# Tuning a nanobody against ribosomal protein eL31

The nanobody covered a patch of β-strands and neighbouring helical surface on large ribosomal subunit protein eL31 from Thermoprotei. Valines and aromatic residues made up much of the patch, with arginine and lysine around its rim.

Target: MATKEKEEKSVSVVVIPLRKAYYVPRPKRANKAVKLVREYVQRHFKVDEVKISNDLNEFIWSRNREKPPRRVKVSVRIIEEEESKIAIVSLAGETPS

Starting nanobody: QVQLVESGGGLVQAGGSLRLSCAASGRTSRDDTFGWFRQAPGKEREIVGAILGDYDGEYYADSVRGRVTISRDYAQNTVYLQMNSLKPEDTAVYYCAAADSDGFVIFDDEKYYDYWGQGTQVTVSS

This is the structural model for those sequences.
Amino acid sequence: MATKEKEEKSVSVVVIPLRKAYYVPRPKRANKAVKLVREYVQRHFKVDEVKISNDLNEFIWSRNREKPPRRVKVSVRIIEEEESKIAIVSLAGETPS
Amino acid sequence: QVQLVESGGGLVQAGGSLRLSCAASGRTSRDDTFGWFRQAPGKEREIVGAILGDYDGEYYADSVRGRVTISRDYAQNTVYLQMNSLKPEDTAVYYCAAADSDGFVIFDDEKYYDYWGQGTQVTVSS
């Protein structure tokens, strides 16, 4: 809150469909799922950079790299530093903060 | 492809409880996201809460947190909104909305919900 007024919602709870990760060969599916998360968030929140938290990354990879989740509920927090917009994406709990 | 019909609205005294129902028909999936929105007189439509498919995940607006519960009955293909400790400020038209399981959804942004019911009026008297 130091550098720039944020929009009325600083954290958004989002569902991201990951079924398109299954369009690639089995060994590549988890990596594709992570790419889909970045692409959706970057496009819909219009940010310069997307950082995926360790808990989300582990959730996607540790469920079996060949069988990533078909959709994921995440929290997206937007941070503006000077002239850069960064989205931090983590697994959503029941109560976003 | 999906039709939503709300019911259960009405007049209730402050402090009372009410359960709204949203009967879904047409092509539905266990993974569909359902949301309840409301629009009070003179205000923009706002999220009340949402339930994410058959995930163990629910979302509630801060203004109703602790007073509402969303649940889904897959056998009857019906989504419920249980509202307790109702206040006059809860007076609004309540809408059920749904998003396909293939869709990107921001829970509190109505533009991401593809299907909408006609709404049911809830009036909370003092």

All structures and binding changes here were predicted by computation, and none was observed in an experiment. Numbering is sequential along each chain and follows no antibody scheme.

At the start, the binder's CDR3 formed backbone hydrogen bonds with target Val13 and Val15, and reached across to helical residues including Tyr40, His44 and Phe45. CDR1 and CDR2 met the target strand running from Arg71 to Lys73.

## 1. D31H

Asp31 in CDR1 rested against target Arg71, with a backbone hydrogen bond between them. Replacing it with histidine was predicted to improve binding, and the variant became the current lead. His31 also lay against Arg71 and hydrogen-bonded to it. Its ring may have suited the flat guanidinium group, even without a negative charge.

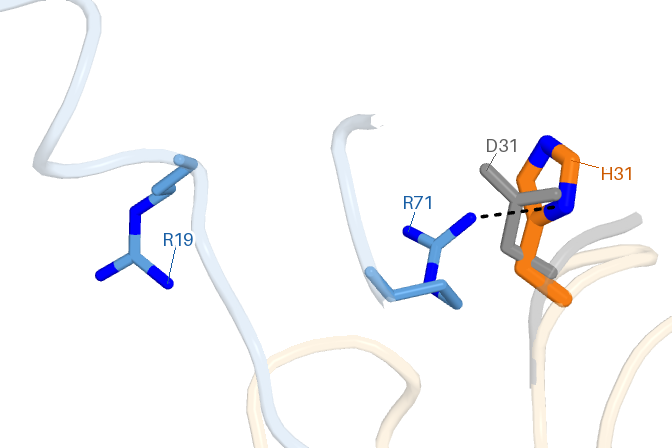
D31H near target Arg19 and Arg71, with the old side chain in gray, the new one in orange and target residues in blue. Dashes in these pictures mark polar contacts in a single prediction; some don't hold up in repeat predictions, and the text doesn't count them.

## 2. G57P

Gly57 in CDR2 only grazed target Lys73. The proline variant underperformed in silico and was dropped. Pro57 made the same marginal contact, so the cost may have come from the backbone, since glycine allows loop shapes that other residues disfavor.

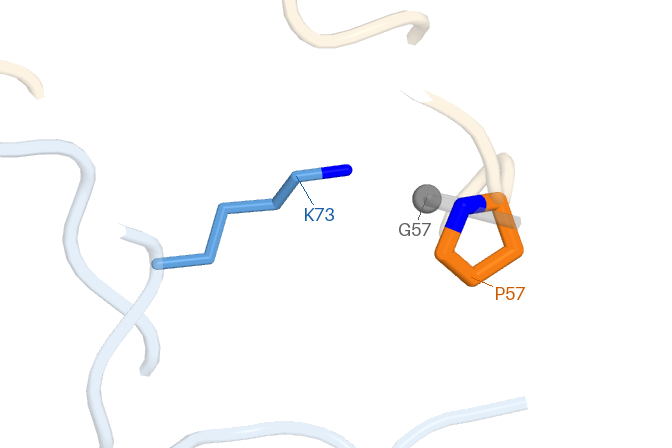
G57P beside target Lys73.

## 3. L52I

Leu52 in CDR2 sat against target Val15 and Lys73, with a backbone hydrogen bond to the lysine. Isoleucine was predicted to be severely damaging, so leucine stayed.

Ile52 touched the same residues without that bond. Binder Phe107 gained contact with target Val15, but His31 lost its hold on target Arg71. Moving the side chain's branch closer to the backbone probably disturbed how the neighbouring loops settled.

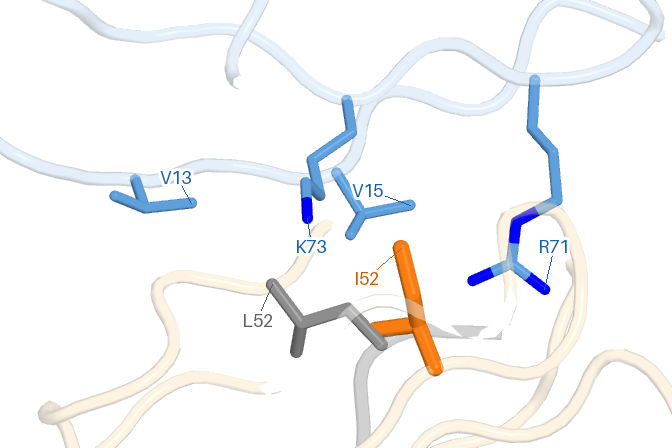
L52I among target Val13, Val15, Arg71 and Lys73.

## 4. G57P/A99S

This trial combined proline at Gly57, on the fringe of target Lys73, with serine at CDR3's Ala99, which had no lasting target contact. The pair was predicted to bind far worse than the current lead.

Neither position gained contacts, but the pose moved. Binder Phe107 met target Val15 and Lys73, and binder Asp108 formed a salt bridge with target Lys9. These gains did not explain the loss, which may have reflected loop strain.

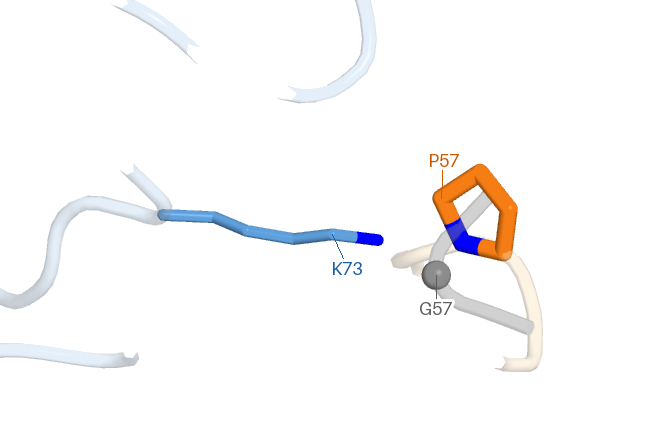
The G57P mutation of this pair, with target Lys73.

## 5. D56L/F107I

Asp56 in CDR2 brushed target Lys73, while Phe107 in CDR3 leaned on target Val13 and paired with its backbone. Together the mutations were predicted to be beneficial, and both entered the current lead.

In a shifted pose, Leu56 lay against target Arg71, and Ile107 kept the backbone bond while touching both Val13 and Val15. Binder Glu58 gained a backbone hydrogen bond to target Lys73, although His31 lost its bond to Arg71. Aliphatic side chains plausibly suited the valines and the arginine's hydrocarbon stem, but neither mutation was tested alone.

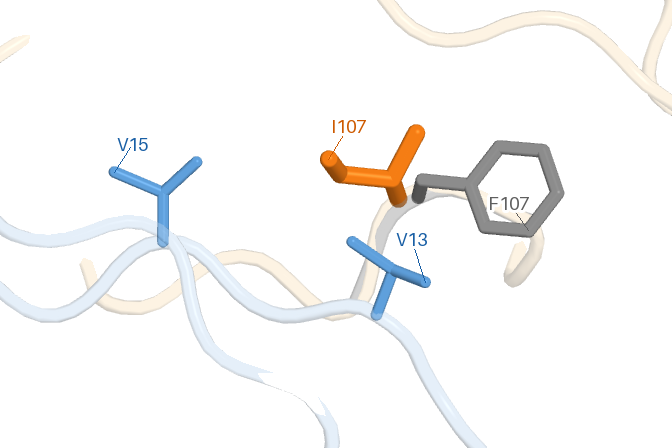
F107I beside target Val13 and Val15.

## 6. S101Y/F104L

In CDR3, Ser101 skimmed target Arg71, and Phe104 nestled among target Val14, Ile16, Tyr40 and His44. The combination was predicted to be neutral and was not kept.

Tyr101 made only glancing contacts with target Pro17, Arg19 and Arg71. Leu104 lost Ile16 but retained the other partners, suggesting that a smaller hydrophobic residue could do much of the ring's job.

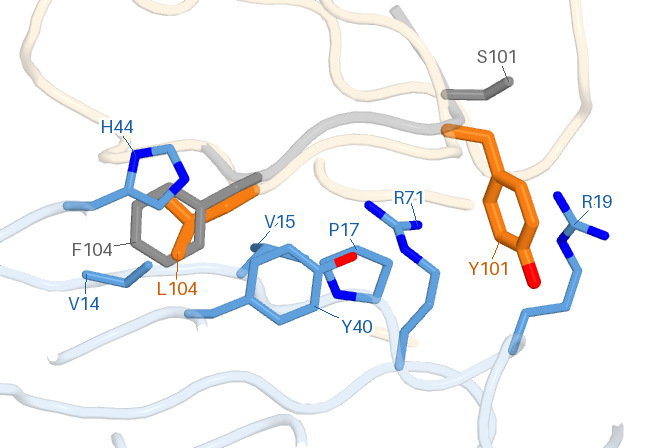
F104L and S101Y with target Val14, Val15, Pro17, Arg19, Tyr40, His44 and Arg71.

## 7. D102A/I107Y

Asp102 in CDR3 formed a salt bridge with target Arg19, and Ile107 covered target Val13 and Val15. This variant underperformed by a wide margin in silico.

It could not be placed reliably on the target, leaving its contacts unknown. Removing the charge pair, crowding the valines with tyrosine, or both could have been responsible.

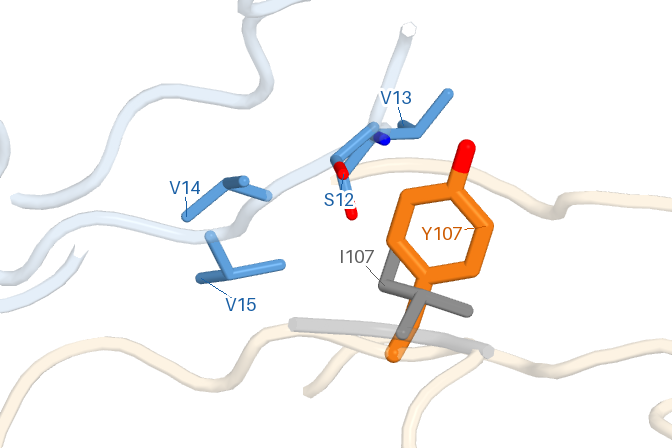
I107Y laid onto the earlier design's pose, beside target Ser12 through Val15.

## 8. R30K

Arg30 in CDR1 had no persistent contact with the target. Lysine was predicted to be tolerated, leaving binding about level, and the current lead stood. Lys30 found no stable partner either, consistent with a charge-preserving swap outside the interface.

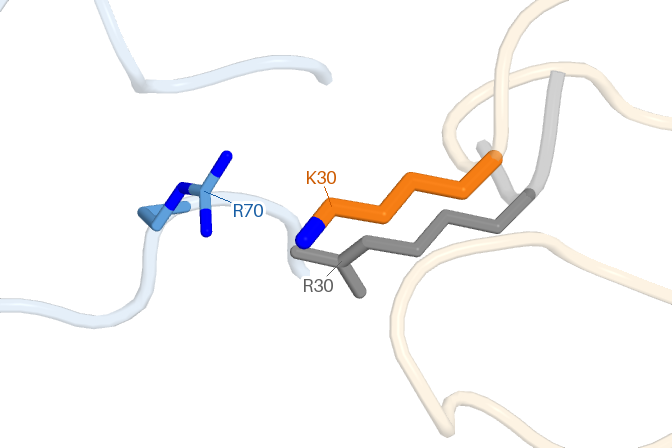
R30K shown with target Arg70.

## 9. E58Q/I107R

Glu58 in CDR2 had a backbone hydrogen bond to target Lys73, while Ile107 lay over target Val13 and Val15. The mutations were predicted to impair binding greatly and were discarded.

No trustworthy pose emerged. Placing charged arginine over valines was a plausible cause, though losing an acid near the target's basic rim may also have mattered.

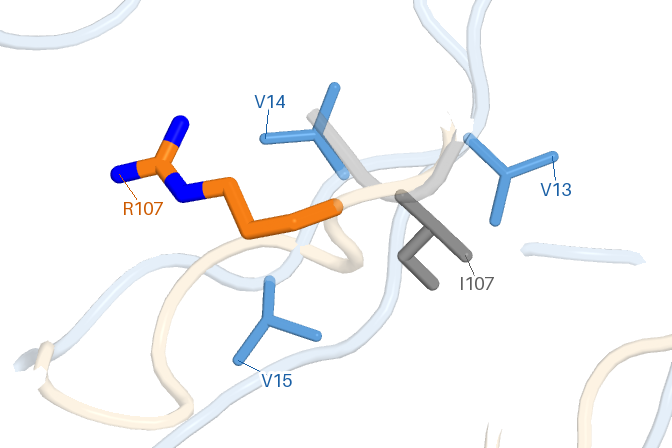
I107R superimposed on the earlier design's pose, with target Val13, Val14 and Val15.

## 10. G57I

In the current lead, Gly57 made no consistent target contact. Isoleucine was predicted to be strongly deleterious, so glycine remained.

Ile57 reached target Lys73, but neighbouring binder Glu58 lost its backbone hydrogen bond to that residue. Alongside the proline result, this suggested that CDR2 depended on glycine's small size or backbone freedom.

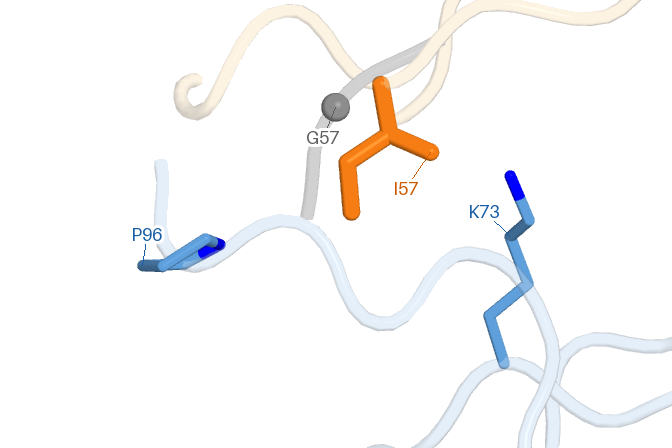
G57I near target Lys73 and Pro96.

## 11. H31D/I106R

His31 by now only grazed target Arg71, and Ile106 in CDR3 contacted target Phe45. Restoring aspartate while introducing arginine left predicted binding essentially unchanged, and neither was carried forward.

Asp31 regained its packing and backbone hydrogen bond with Arg71. Arg106 lay along target Val14 and Phe45 and hydrogen-bonded to target Ser12. Its long stem may have stood in for isoleucine, although the mutations could also have offset each other.

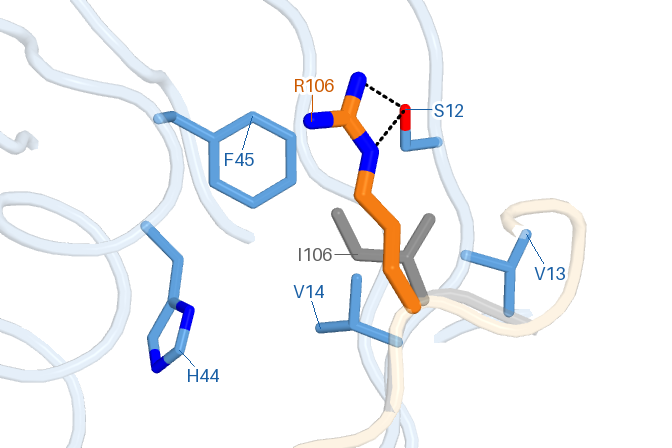
I106R with target Ser12, Val13, Val14, His44 and Phe45.

## 12. I107W

Binder Ile107 spanned target Val13 and Val15 and bonded to the backbone of Val13. With tryptophan there, the nanobody was predicted to bind worse, and isoleucine was retained.

Trp107 preserved the Val13 interactions but lost Val15. In CDR2, hydrogen bonding to target Lys73 passed from Glu58 to Leu56 and Tyr59. The broad indole probably fitted the valine pair less well than a compact side chain.

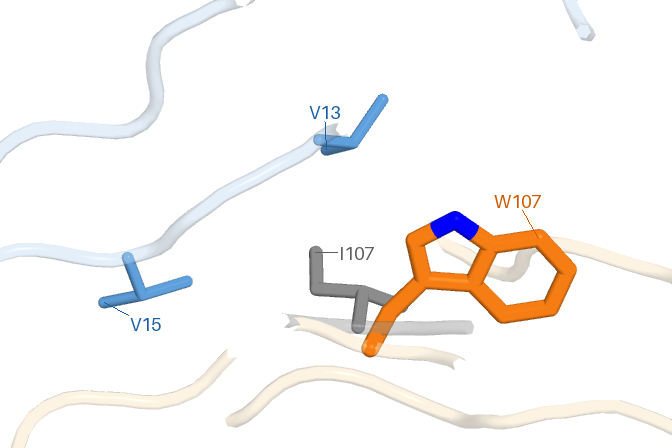
I107W next to target Val13 and Val15.

## 13. E58Y/V105W

Both original residues engaged through backbone hydrogen bonds, Glu58 with target Lys73 and CDR3's Val105 with target Val15. The double mutant underperformed the current lead in silico.

Trp105 kept its bond and added packing against Val15, while Tyr58 made a backbone hydrogen bond to target Glu94. Binder Tyr60 and Arg65 reached target Thr95, and Leu56 bonded to Lys73. However, binder Leu52 lost Val15, and Tyr112 lost its hydrogen bond to target His44. Central interactions may have been traded for less useful peripheral ones.

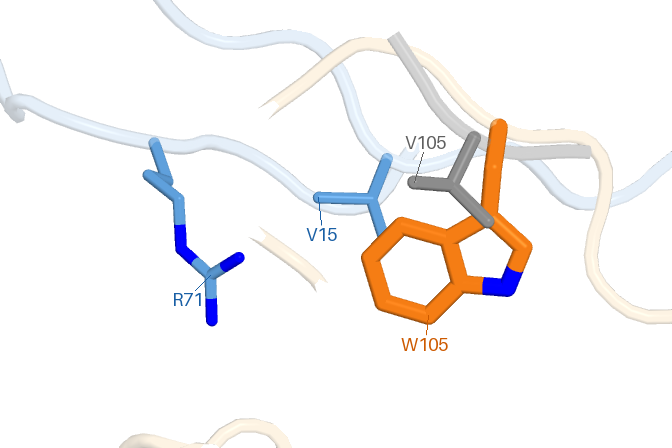
V105W near target Val15 and Arg71.

## 14. I107L/Y112S

Ile107 covered the target's valine pair, and Tyr112, further along CDR3, touched and hydrogen-bonded to target His44. These mutations were predicted to be neutral overall, and the current lead was unchanged.

Leu107 maintained the Val13 interactions without reaching Val15, and Ser112 had no regular partner. The tyrosine's contacts therefore seemed dispensable, at least in this combination.

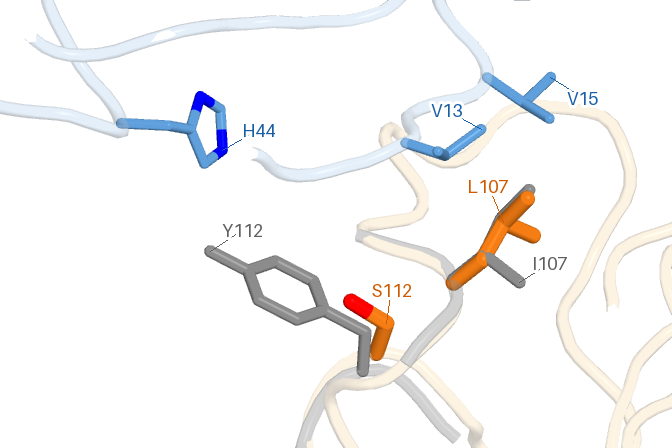
I107L and Y112S with target Val13, Val15 and His44.

## 15. F104Y/V105I

Binder Phe104 sat among target Val14, Ile16, Tyr40 and His44, while Val105 paired with the backbone of target Val15. The changes were predicted to be highly damaging and were rejected.

Ile105 kept the backbone bond. Tyr104 still touched Tyr40 and His44 and hydrogen-bonded to the latter, but exchanged Val14 and Ile16 for target Pro17. Its hydroxyl may have drawn the ring away from the hydrophobic floor, though a cost from Ile105 could not be excluded.

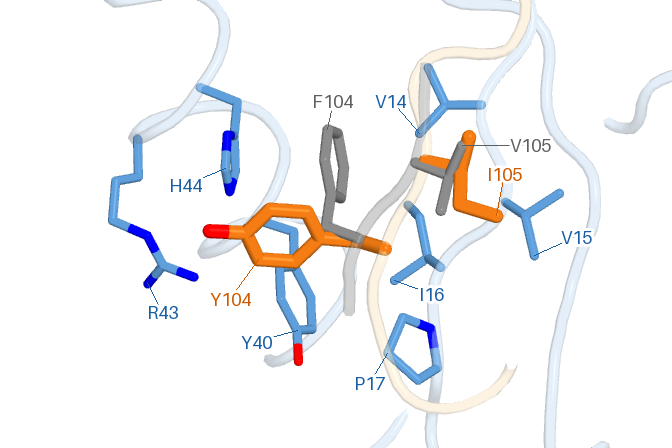
F104Y and V105I with target Val14 through Pro17, Tyr40, Arg43 and His44.

## 16. I106W/Y112N

Binder Ile106 rested on target Phe45, and Tyr112 engaged target His44. Much worse binding was predicted for this pair, which was set aside.

Trp106 spread across target Val14, His44 and Phe45, binder Ile107 added contacts with target Val14 and Lys73, and Asn112 disengaged. The contacts offered no clear explanation. Because losing Tyr112 had been tolerated in trial 14, tryptophan's bulk was a reasonable but unproven suspect.

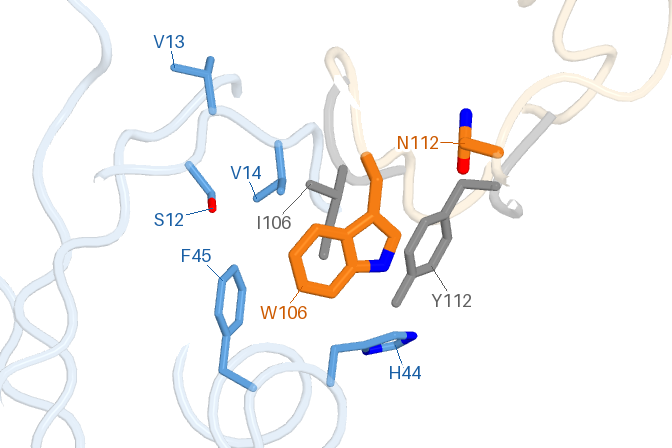
I106W and Y112N with target Ser12 through Val14, His44 and Phe45.

## 17. Y55V/V105T

Tyr55 in CDR2 had no sustained target contact in the current lead, and Val105 bonded to the backbone of target Val15. This variant outperformed the current lead in silico and replaced it.

Val55 remained without a regular partner, and Thr105 kept the backbone bond, so contacts at these positions did not explain the gain. Threonine shares valine's strand-friendly β-branching, but either mutation could have been responsible.

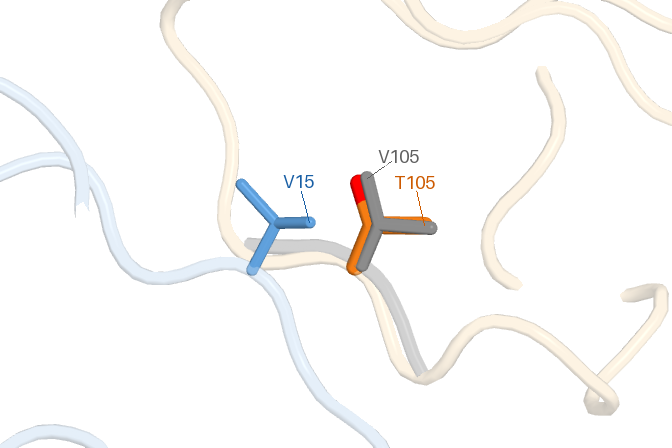
V105T beside target Val15.

## The final design

The best design came from trial 17 and carried D31H/Y55V/D56L/V105T/F107I. It was predicted to bind far better than the starting nanobody, with a confidently modelled interface.

Final nanobody: QVQLVESGGGLVQAGGSLRLSCAASGRTSRHDTFGWFRQAPGKEREIVGAILGDVLGEYYADSVRGRVTISRDYAQNTVYLQMNSLKPEDTAVYYCAAADSDGFTIIDDEKYYDYWGQGTQVTVSS

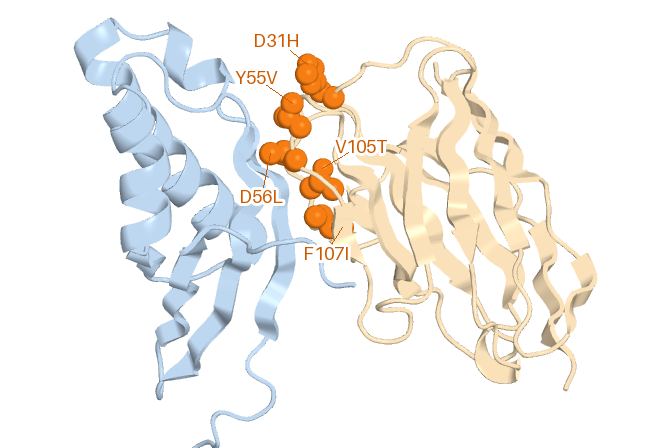
The whole final complex, with the target in pale blue, the binder in pale orange and side chains that differ from the start as orange spheres.

## What this target wants from a binder

The predictions favored a CDR3 whose backbone paired with target Val15 and Val13 through binder positions 105 and 107, with threonine or valine at 105 and a compact aliphatic residue at 107. Position 104 suited a nonpolar side chain, phenylalanine or possibly leucine, between the target's strand and helix. Ile106 covered target Phe45, and Asp102 paired with target Arg19, although that salt bridge was never tested alone.

In CDR2, the favored arrangement placed leucines at 52 and 56 against target Val15 and the Arg71 to Lys73 stretch, kept glycine at 57, and preserved Glu58's backbone hydrogen bond to target Lys73. Binder positions 30 and, less certainly, 112 looked more permissive.

The predictions argued against replacing Gly57, or putting isoleucine at 52 or tryptophan at 107. Paired mutations also cast doubt on tyrosine at 104, tryptophan at 105 or 106, and tyrosine or arginine at 107. Larger side chains often added contacts without improving predicted binding.